The target was the abasic site processing protein from Corynebacterium.

Target sequence: MCGRFVLFTSGQDLIDEVAGLDGITIVEAPDGTPPPRYNIAPTQPVPLVRIDGPTAHLNPARWGLLPSWKKDETGPPLFNARGETIAEKPSFRSAFKSRRGLMVLNGYYEWLQRDGVKQPFYVRPAEGMLYAAALWETGLDKLSVTMVTTDATENMAWLHHRLPLFLREDEIRTWVSGSPEEALALVHPSRVADRLEWSEAAQEVGNVRNDYAELISAN

Starting binder: MSEEEMERVLEFARSGKHRYTVDIDPDSPYVIFRGVHIETNGLLRVRVPREDIERYGLEELLLR

Predicted structure:
Amino acid sequence: MCGRFVLFTSGQDLIDEVAGLDGITIVEAPDGTPPPRYNIAPTQPVPLVRIDGPTAHLNPARWGLLPSWKKDETGPPLFNARGETIAEKPSFRSAFKSRRGLMVLNGYYEWLQRDGVKQPFYVRPAEGMLYAAALWETGLDKLSVTMVTTDATENMAWLHHRLPLFLREDEIRTWVSGSPEEALALVHPSRVADRLEWSEAAQEVGNVRNDYAELISAN
Amino acid sequence: MSEEEMERVLEFARSGKHRYTVDIDPDSPYVIFRGVHIETNGLLRVRVPREDIERYGLEELLLR
């Protein structure tokens, strides 16, 4: 369900990573960046990357979209958006038209359910970081974000039938700055998925209160 | 460097609100400025072409 992730790259290292994106000459994070975290869950603040020409902005955003028409934070957090319907669903369509951004992460957890057992896996790229297609909003005087998902690729479907829409470096500018039609053309099973690796994660990751580096490995 | 980018560099430089380091690599066509806002600790990173330092008279920024 793509509801847990890892972001231990922080501070200037995270700024340097974002500065590597195509066409970026200025990166600013006026509120700084969060400390390393190994068990990020919905409703927690996460770095949202927004791009305006040559400038990338990193700001904390609630992981759980608050559409501009919402009057309060009641109901389940909208932390994922099914890419197949983001242009049409009332919760997402306005953000899809003009408020597309990125979530940056080192990797994420997904649970394999097999024979009545839940085994967490840590999924990450062989090198570098992941950039997930995201939508953002400013409702209720706070920045909020949702992660776009699609059907899993064949190589990832064994773990879960959904996958975050991780973008290739040459897809990012189109997602954030392209027309809605150009951005929608990117909504297909991720072309980054063949670079993903995985390993068993510690069972303790199931408890959201646990936050330490050992979670990413089943030792 | 664009007019928008230059305006951001000049705003950064004129405000006096950042302490910064300068990363100069002789094999790079760029100079990297890494700023920290003195009041908020906010982070800023700016990449400036080396030729624009001279073209726009920004040599004073290298003395930090």

All structures and binding effects described here were computed predictions, not laboratory measurements.

The first variant changed the binder's Glu5 to Trp, Leu43 to Asp and Arg45 to Leu. Glu5, on helix 1, had touched target Thr25 and Ile26. On strand 3, Leu43 had rested against target Gly11 and Ile15, while Arg45 lay across target Ile15 and Ala19 and salt-bridged Asp16. Predicted affinity fell sharply, so the starting design remained the reference. No reliable pose emerged, perhaps partly because Asp43 brought charge to a hydrophobic contact.

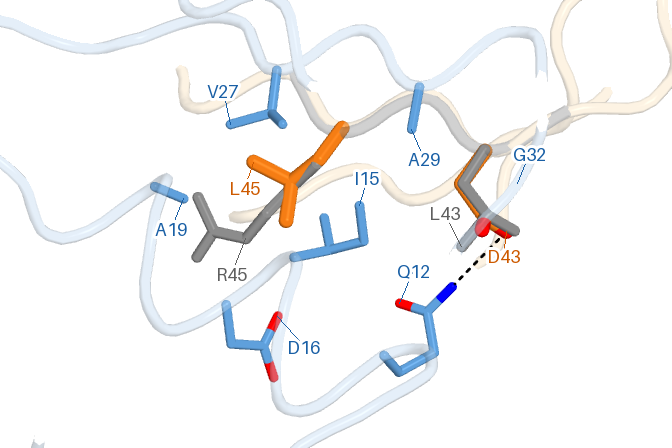
Arg45 to Leu and Leu43 to Asp near target Ile15 and Asp16, with old side chains gray, new ones orange and target residues blue. Dashes in these pictures mark polar contacts in a single prediction; the text counts only contacts that most of the models share.

Next came Arg45 to Glu with Arg47 to Gln; the arginines had made backbone hydrogen bonds to target Val27 and Thr25, respectively. The computed verdict was strongly detrimental. Both bonds survived, but Glu45 sat close to target Asp16, probably turning attraction into repulsion.

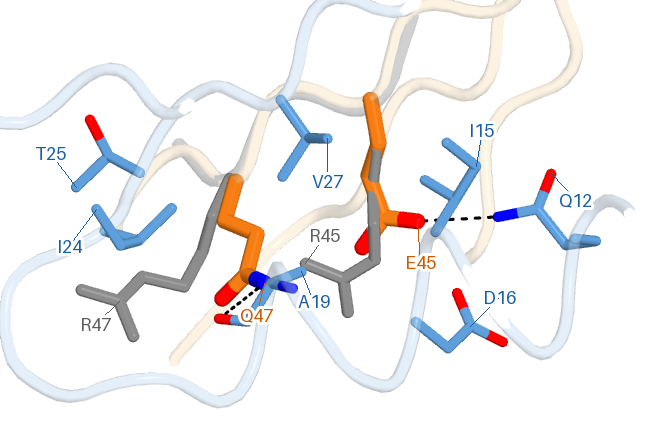
Arg45 to Glu and Arg47 to Gln near target Asp16, Ala19 and Thr25.

Leu44 to Met, at a position that had leaned on target Glu28, was paired with Arg45 to Trp. Together they greatly weakened predicted affinity. The binder could not be placed with confidence, possibly because the bulky indole fitted poorly beside target Ile15.

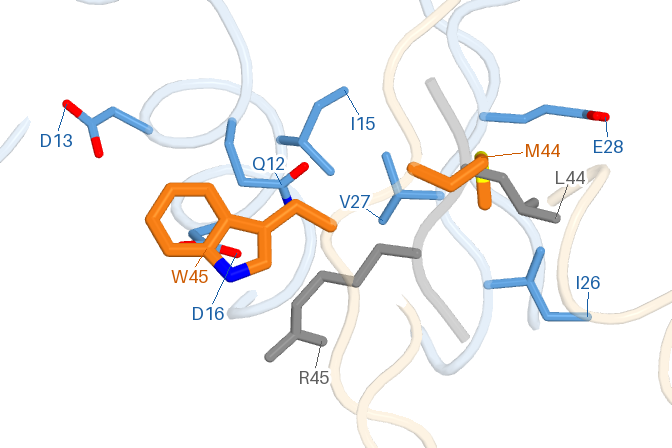
Arg45 to Trp and Leu44 to Met, laid onto the reference pose, near target Ile15, Asp16 and Glu28.

Another variant combined Glu4 to Gln, Leu44 to Phe and Arg47 to Lys. Glu4, on helix 1, had only grazed target Pro54. Here modelled binding held about steady, and the reference was kept. Phe44 reached target Ile26 as well as Glu28, and Lys47 preserved the contacts with target Thr25, suggesting some tolerance at both positions.

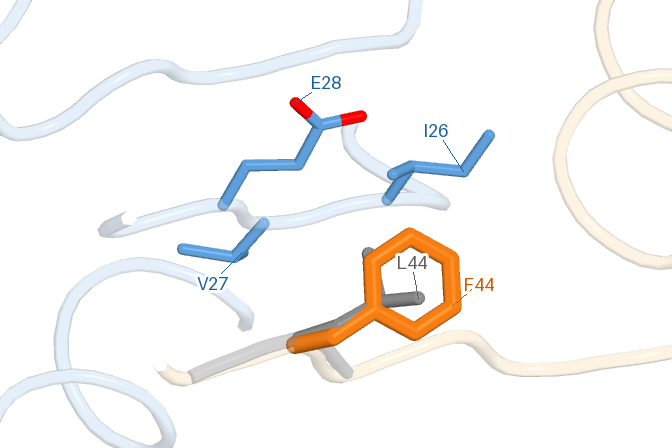
Leu44 to Phe beside target Ile26, Val27 and Glu28.

Glu4 to Asp was tried with Arg34 to His. From strand 2, Arg34 had lain against target Gln12 and salt-bridged Asp16. The result for predicted binding was a loss relative to the reference. His34 still reached both residues, but an ordinary hydrogen bond replaced the salt bridge, a plausible cost. Asp4 made no lasting contact.

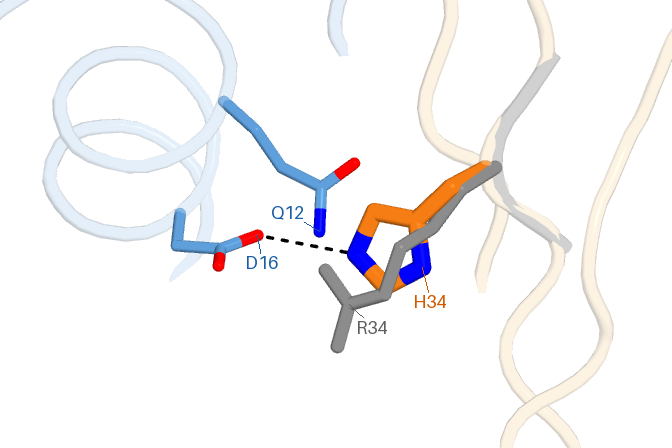
Arg34 to His beside target Gln12 and Asp16.

Glu5 to Thr and Leu44 to Met altered residues that had, respectively, hydrogen-bonded to target Thr25 and rested on Glu28. Predicted affinity went down. Thr5 retained only target Ile26, and Met44 merely brushed target Val27 and Glu28, so either loosened contact could have contributed.

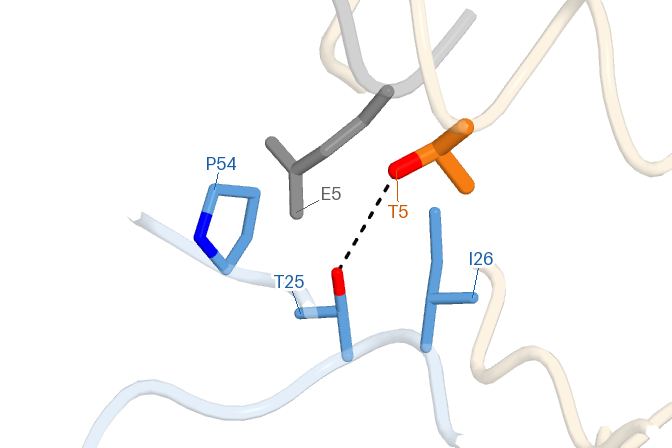
Glu5 to Thr near target Thr25, Ile26 and Pro54.

Glu4 to Asp then accompanied Arg45 to Trp, replacing the arginine that had spanned target Ile15, Asp16 and Ala19. The prediction was heavily unfavorable. The binder shifted, with Trp45 settling among target Thr33, Pro34, Pro47 and their neighbors, while binder Leu44 and Val46 lost their packing. As in the earlier tryptophan variant, the ring seemed ill suited to the original site.

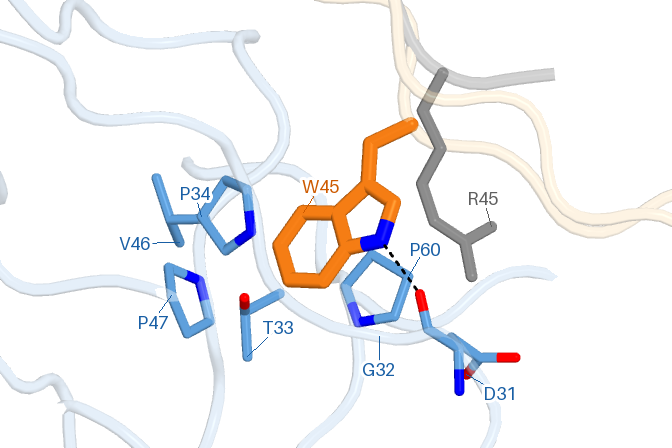
Arg45 to Trp, with the old binder laid onto the new pose, near target Asp31, Pro34 and Pro47.

Leu44 to Ile and Val46 to Ile changed the strand 3 residues lying against target Glu28 and Ile26. The pair improved predicted affinity, and this variant became the reference. Each isoleucine kept its predecessor's partner, so the contacts did not explain the gain. Beta-branching at position 44 may have steadied the strand, though neither replacement was tested alone.

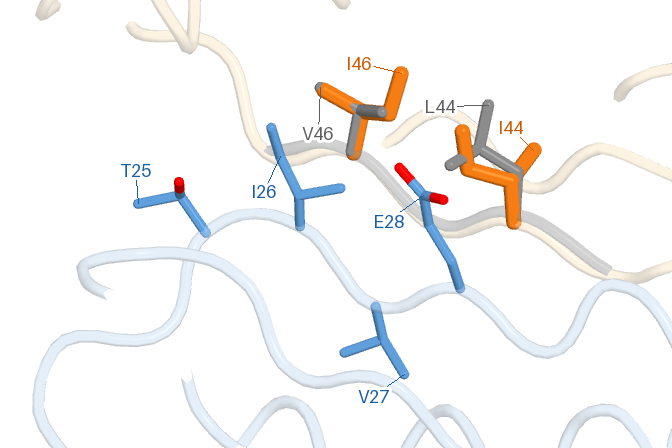
Leu44 to Ile and Val46 to Ile along target Thr25 through Glu28.

On that background came Gly42 to Phe and Leu43 to Met. Gly42 had skimmed target Ala29, Pro30 and Gly32, and Leu43 had paired its backbone with target Ala29. Here the replacements lowered modelled binding severely. The binder docked differently, with Phe42 on a proline-rich target patch and the Met43 backbone bonded to target Thr33. The original arrangement may have lacked room for a ring in place of glycine.

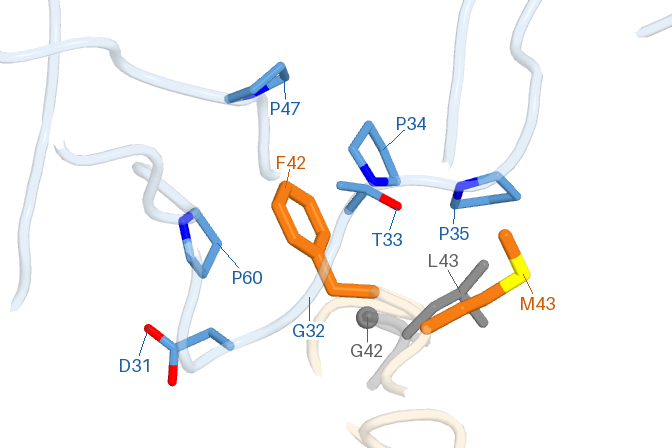
Gly42 to Phe and Leu43 to Met, with the old binder laid onto the new pose, near target Thr33, Pro34 and Pro35.

Arg8 to Ala, Leu43 to Phe and Arg45 to Met followed. In the reference, Arg8 on helix 1 lightly touched target Ile26, and the other two covered target Ile15. Computed binding showed a large loss. Phe43 and Met45 kept their backbone bonds and still touched target Ile15, but position 45 lost its salt bridge and position 43 traded target Gly11 for Gly32. Altered packing and lost positive charge may both have mattered.

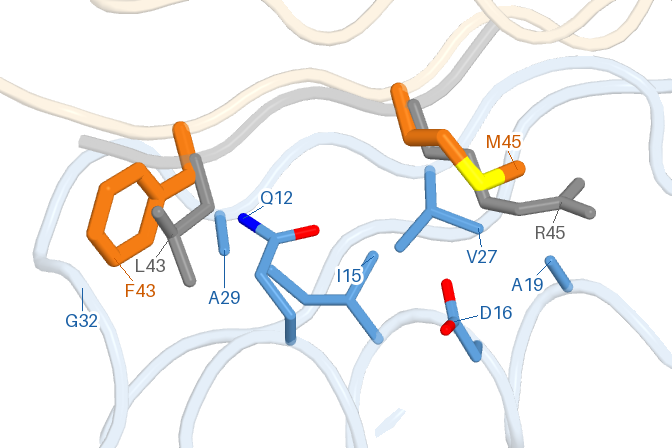
Leu43 to Phe and Arg45 to Met near target Ile15, Asp16 and Gly32.

The next variant carried Glu5 to Leu, Phe12 to Ile and Arg47 to Lys. Glu5 had hydrogen-bonded to target Thr25 and touched Pro54, Phe12 on helix 1 had no stable partner, and Arg47 had bonded to the target's Thr25 backbone. Predicted affinity went up, making this the new reference. Leu5 nestled against target Thr25, Ile26 and Pro54, Ile12 grazed target Ile26 and Glu28, and Lys47 kept the backbone bond, although Ile46 eased away from target Ile26. Hydrophobic packing by Leu5 was a likely contributor, but was not isolated.

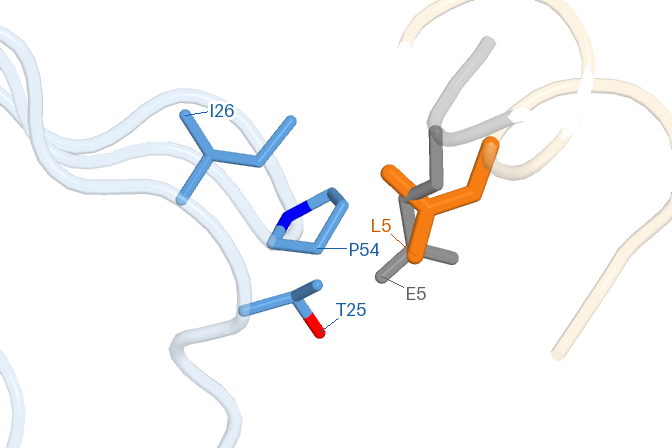
Glu5 to Leu among target Thr25, Ile26 and Pro54.

Val9 to Ala, Gly35 to Ala and Arg45 to Ser were then combined. Val9 on helix 1 had brushed target Ile26, and Gly35 on strand 2 had brushed target Gln12. The computed verdict was detrimental. Neither alanine held a contact, Ser45 kept only its backbone bond, and Leu5 slipped off target Thr25 and Pro54. The cost may have come partly from this looser seating of helix 1.

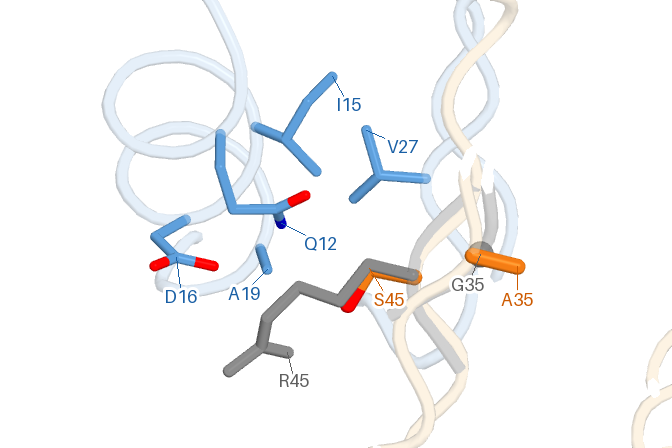
Arg45 to Ser and Gly35 to Ala near target Gln12, Ile15 and Asp16.

Leu5 to Tyr, Arg34 to Glu and Leu43 to Asp replaced residues that had engaged target Ile26, Asp16 and Ile15, respectively. They weakened expected affinity drastically. With no trustworthy pose, the cause was uncertain, but carboxylates facing an aspartate and a hydrophobic side chain would both be poor matches.

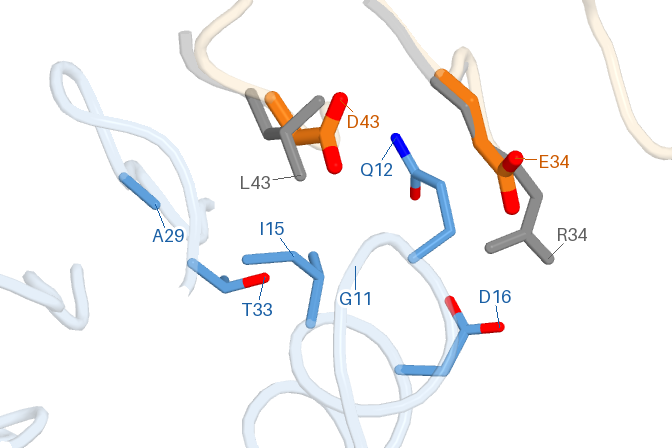
Leu43 to Asp and Arg34 to Glu, laid onto the reference pose, near target Gly11, Ile15 and Asp16.

Arg45 to Ser returned alongside Arg64 to Asn, at a loop position with no persistent target contact. Here predicted binding stayed roughly level, and the reference stood. Ser45 gave up the arginine's packing and salt bridge but kept the backbone bond to target Val27, while Lys47 gained a hydrogen bond to the target's Ala19 backbone. Arg45 thus appeared dispensable in this background, which cast suspicion on the alanines at positions 9 and 35 in the earlier serine variant.

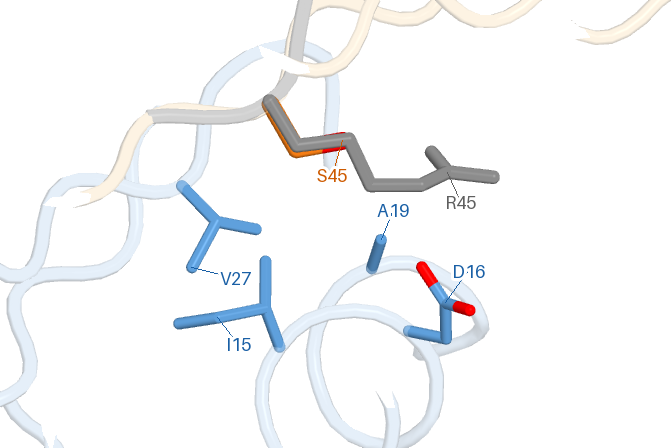
Arg45 to Ser near target Ile15, Asp16, Ala19 and Val27.

Arg34 to Glu, Ile44 to Val and Arg45 to Ser removed the arginines paired with target Asp16 and shortened a side chain lying on target Ile26 and Glu28. Modelled binding came out far below the reference. Ser45 hydrogen-bonded to target Asp16, but Glu34 put a like charge beside that aspartate, and Val44 made only glancing contacts. Since Ser45 had been tolerated, repulsion from Glu34 was the likelier cause, perhaps compounded by thinner packing.

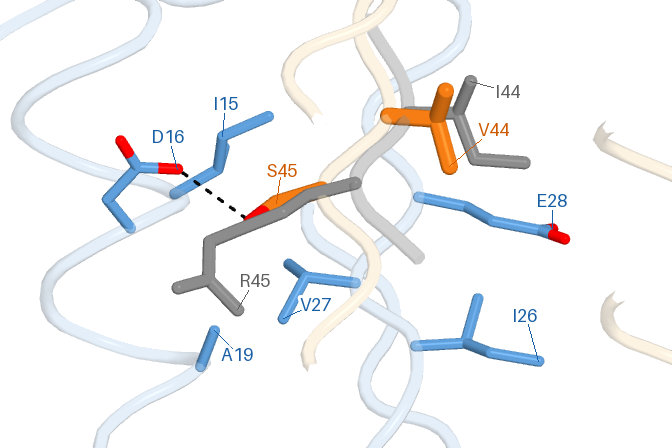
Arg45 to Ser and Ile44 to Val near target Asp16, Ile26 and Glu28.

Ile46 to Val and Lys47 to Arg, both reversions, came with Glu54 to Arg. Ile46 had skimmed target Thr25 and Ile26, Lys47 had paired with target Thr25, and Glu54 on helix 2 had no regular partner. Predicted affinity dropped. Val46 and Arg47 packed against target Ile26 and Thr25, but Leu5 lost target Thr25 and Pro54, and Ile44 lost target Ile26. Neighboring side chains may have been competing for the same small surface.

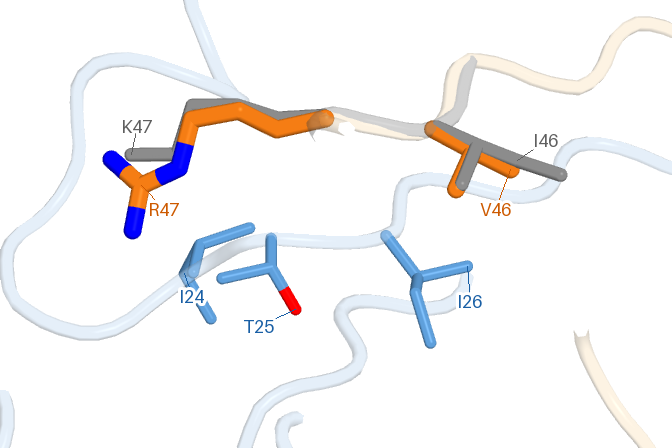
Lys47 to Arg and Ile46 to Val beside target Ile24, Thr25 and Ile26.

Ile12 to Arg, Leu43 to Ala and Ile46 to Val changed residues lightly touching target Ile26, along with the leucine covering target Gly11 and Ile15. The prediction was strongly unfavorable. Ala43 kept its backbone bond but lost that packing, Arg12 found no stable partner, and Leu5 again left target Thr25 and Pro54. Backbone pairing alone seemed insufficient at position 43, though the other replacements may have shared the blame.

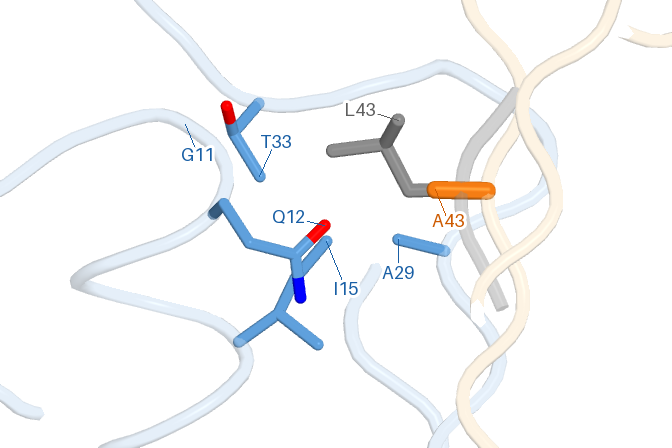
Leu43 to Ala near target Gly11, Ile15 and Ala29.

The best design overall carried Glu5 to Leu, Phe12 to Ile, Leu44 to Ile, Val46 to Ile and Arg47 to Lys, and was predicted to bind far better than the starting design.

Final binder: MSEELMERVLEIARSGKHRYTVDIDPDSPYVIFRGVHIETNGLIRIKVPREDIERYGLEELLLR

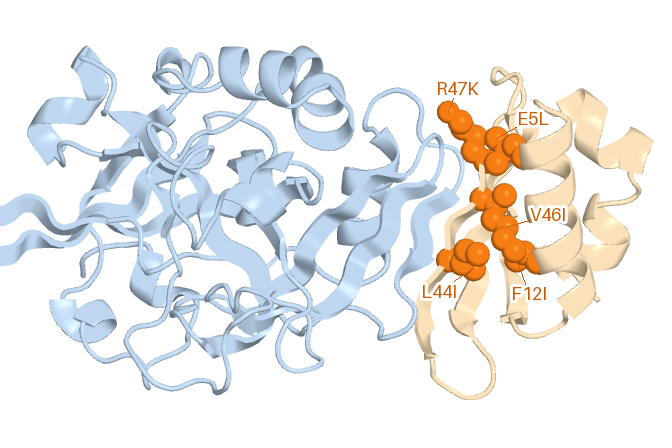
The final complex, with the target pale blue, the binder pale orange and side chains that differ from the start as orange spheres.

The predictions favored a binder strand whose positions 43, 45 and 47 paired backbone to backbone with target Ala29, Val27 and Thr25. Along it, they preferred leucine at 43 against target Gly11 and Ile15, and isoleucines at 44 and 46 near target Ile26, while 47 accepted lysine or arginine. Target Asp16 was best met by positive charge from Arg34 and Arg45, although serine could serve at 45 with Arg34 present. On helix 1, the favored combination included aliphatic residues at 5 and 12, with Leu5 covering target Thr25, Ile26 and Pro54 and Arg8 salt-bridging target Glu28. The features to avoid, inferred from combined replacements, were acidic residues at binder positions 34, 43 and 45, a shortened side chain at 43, and bulky rings at 42, 43 or 45.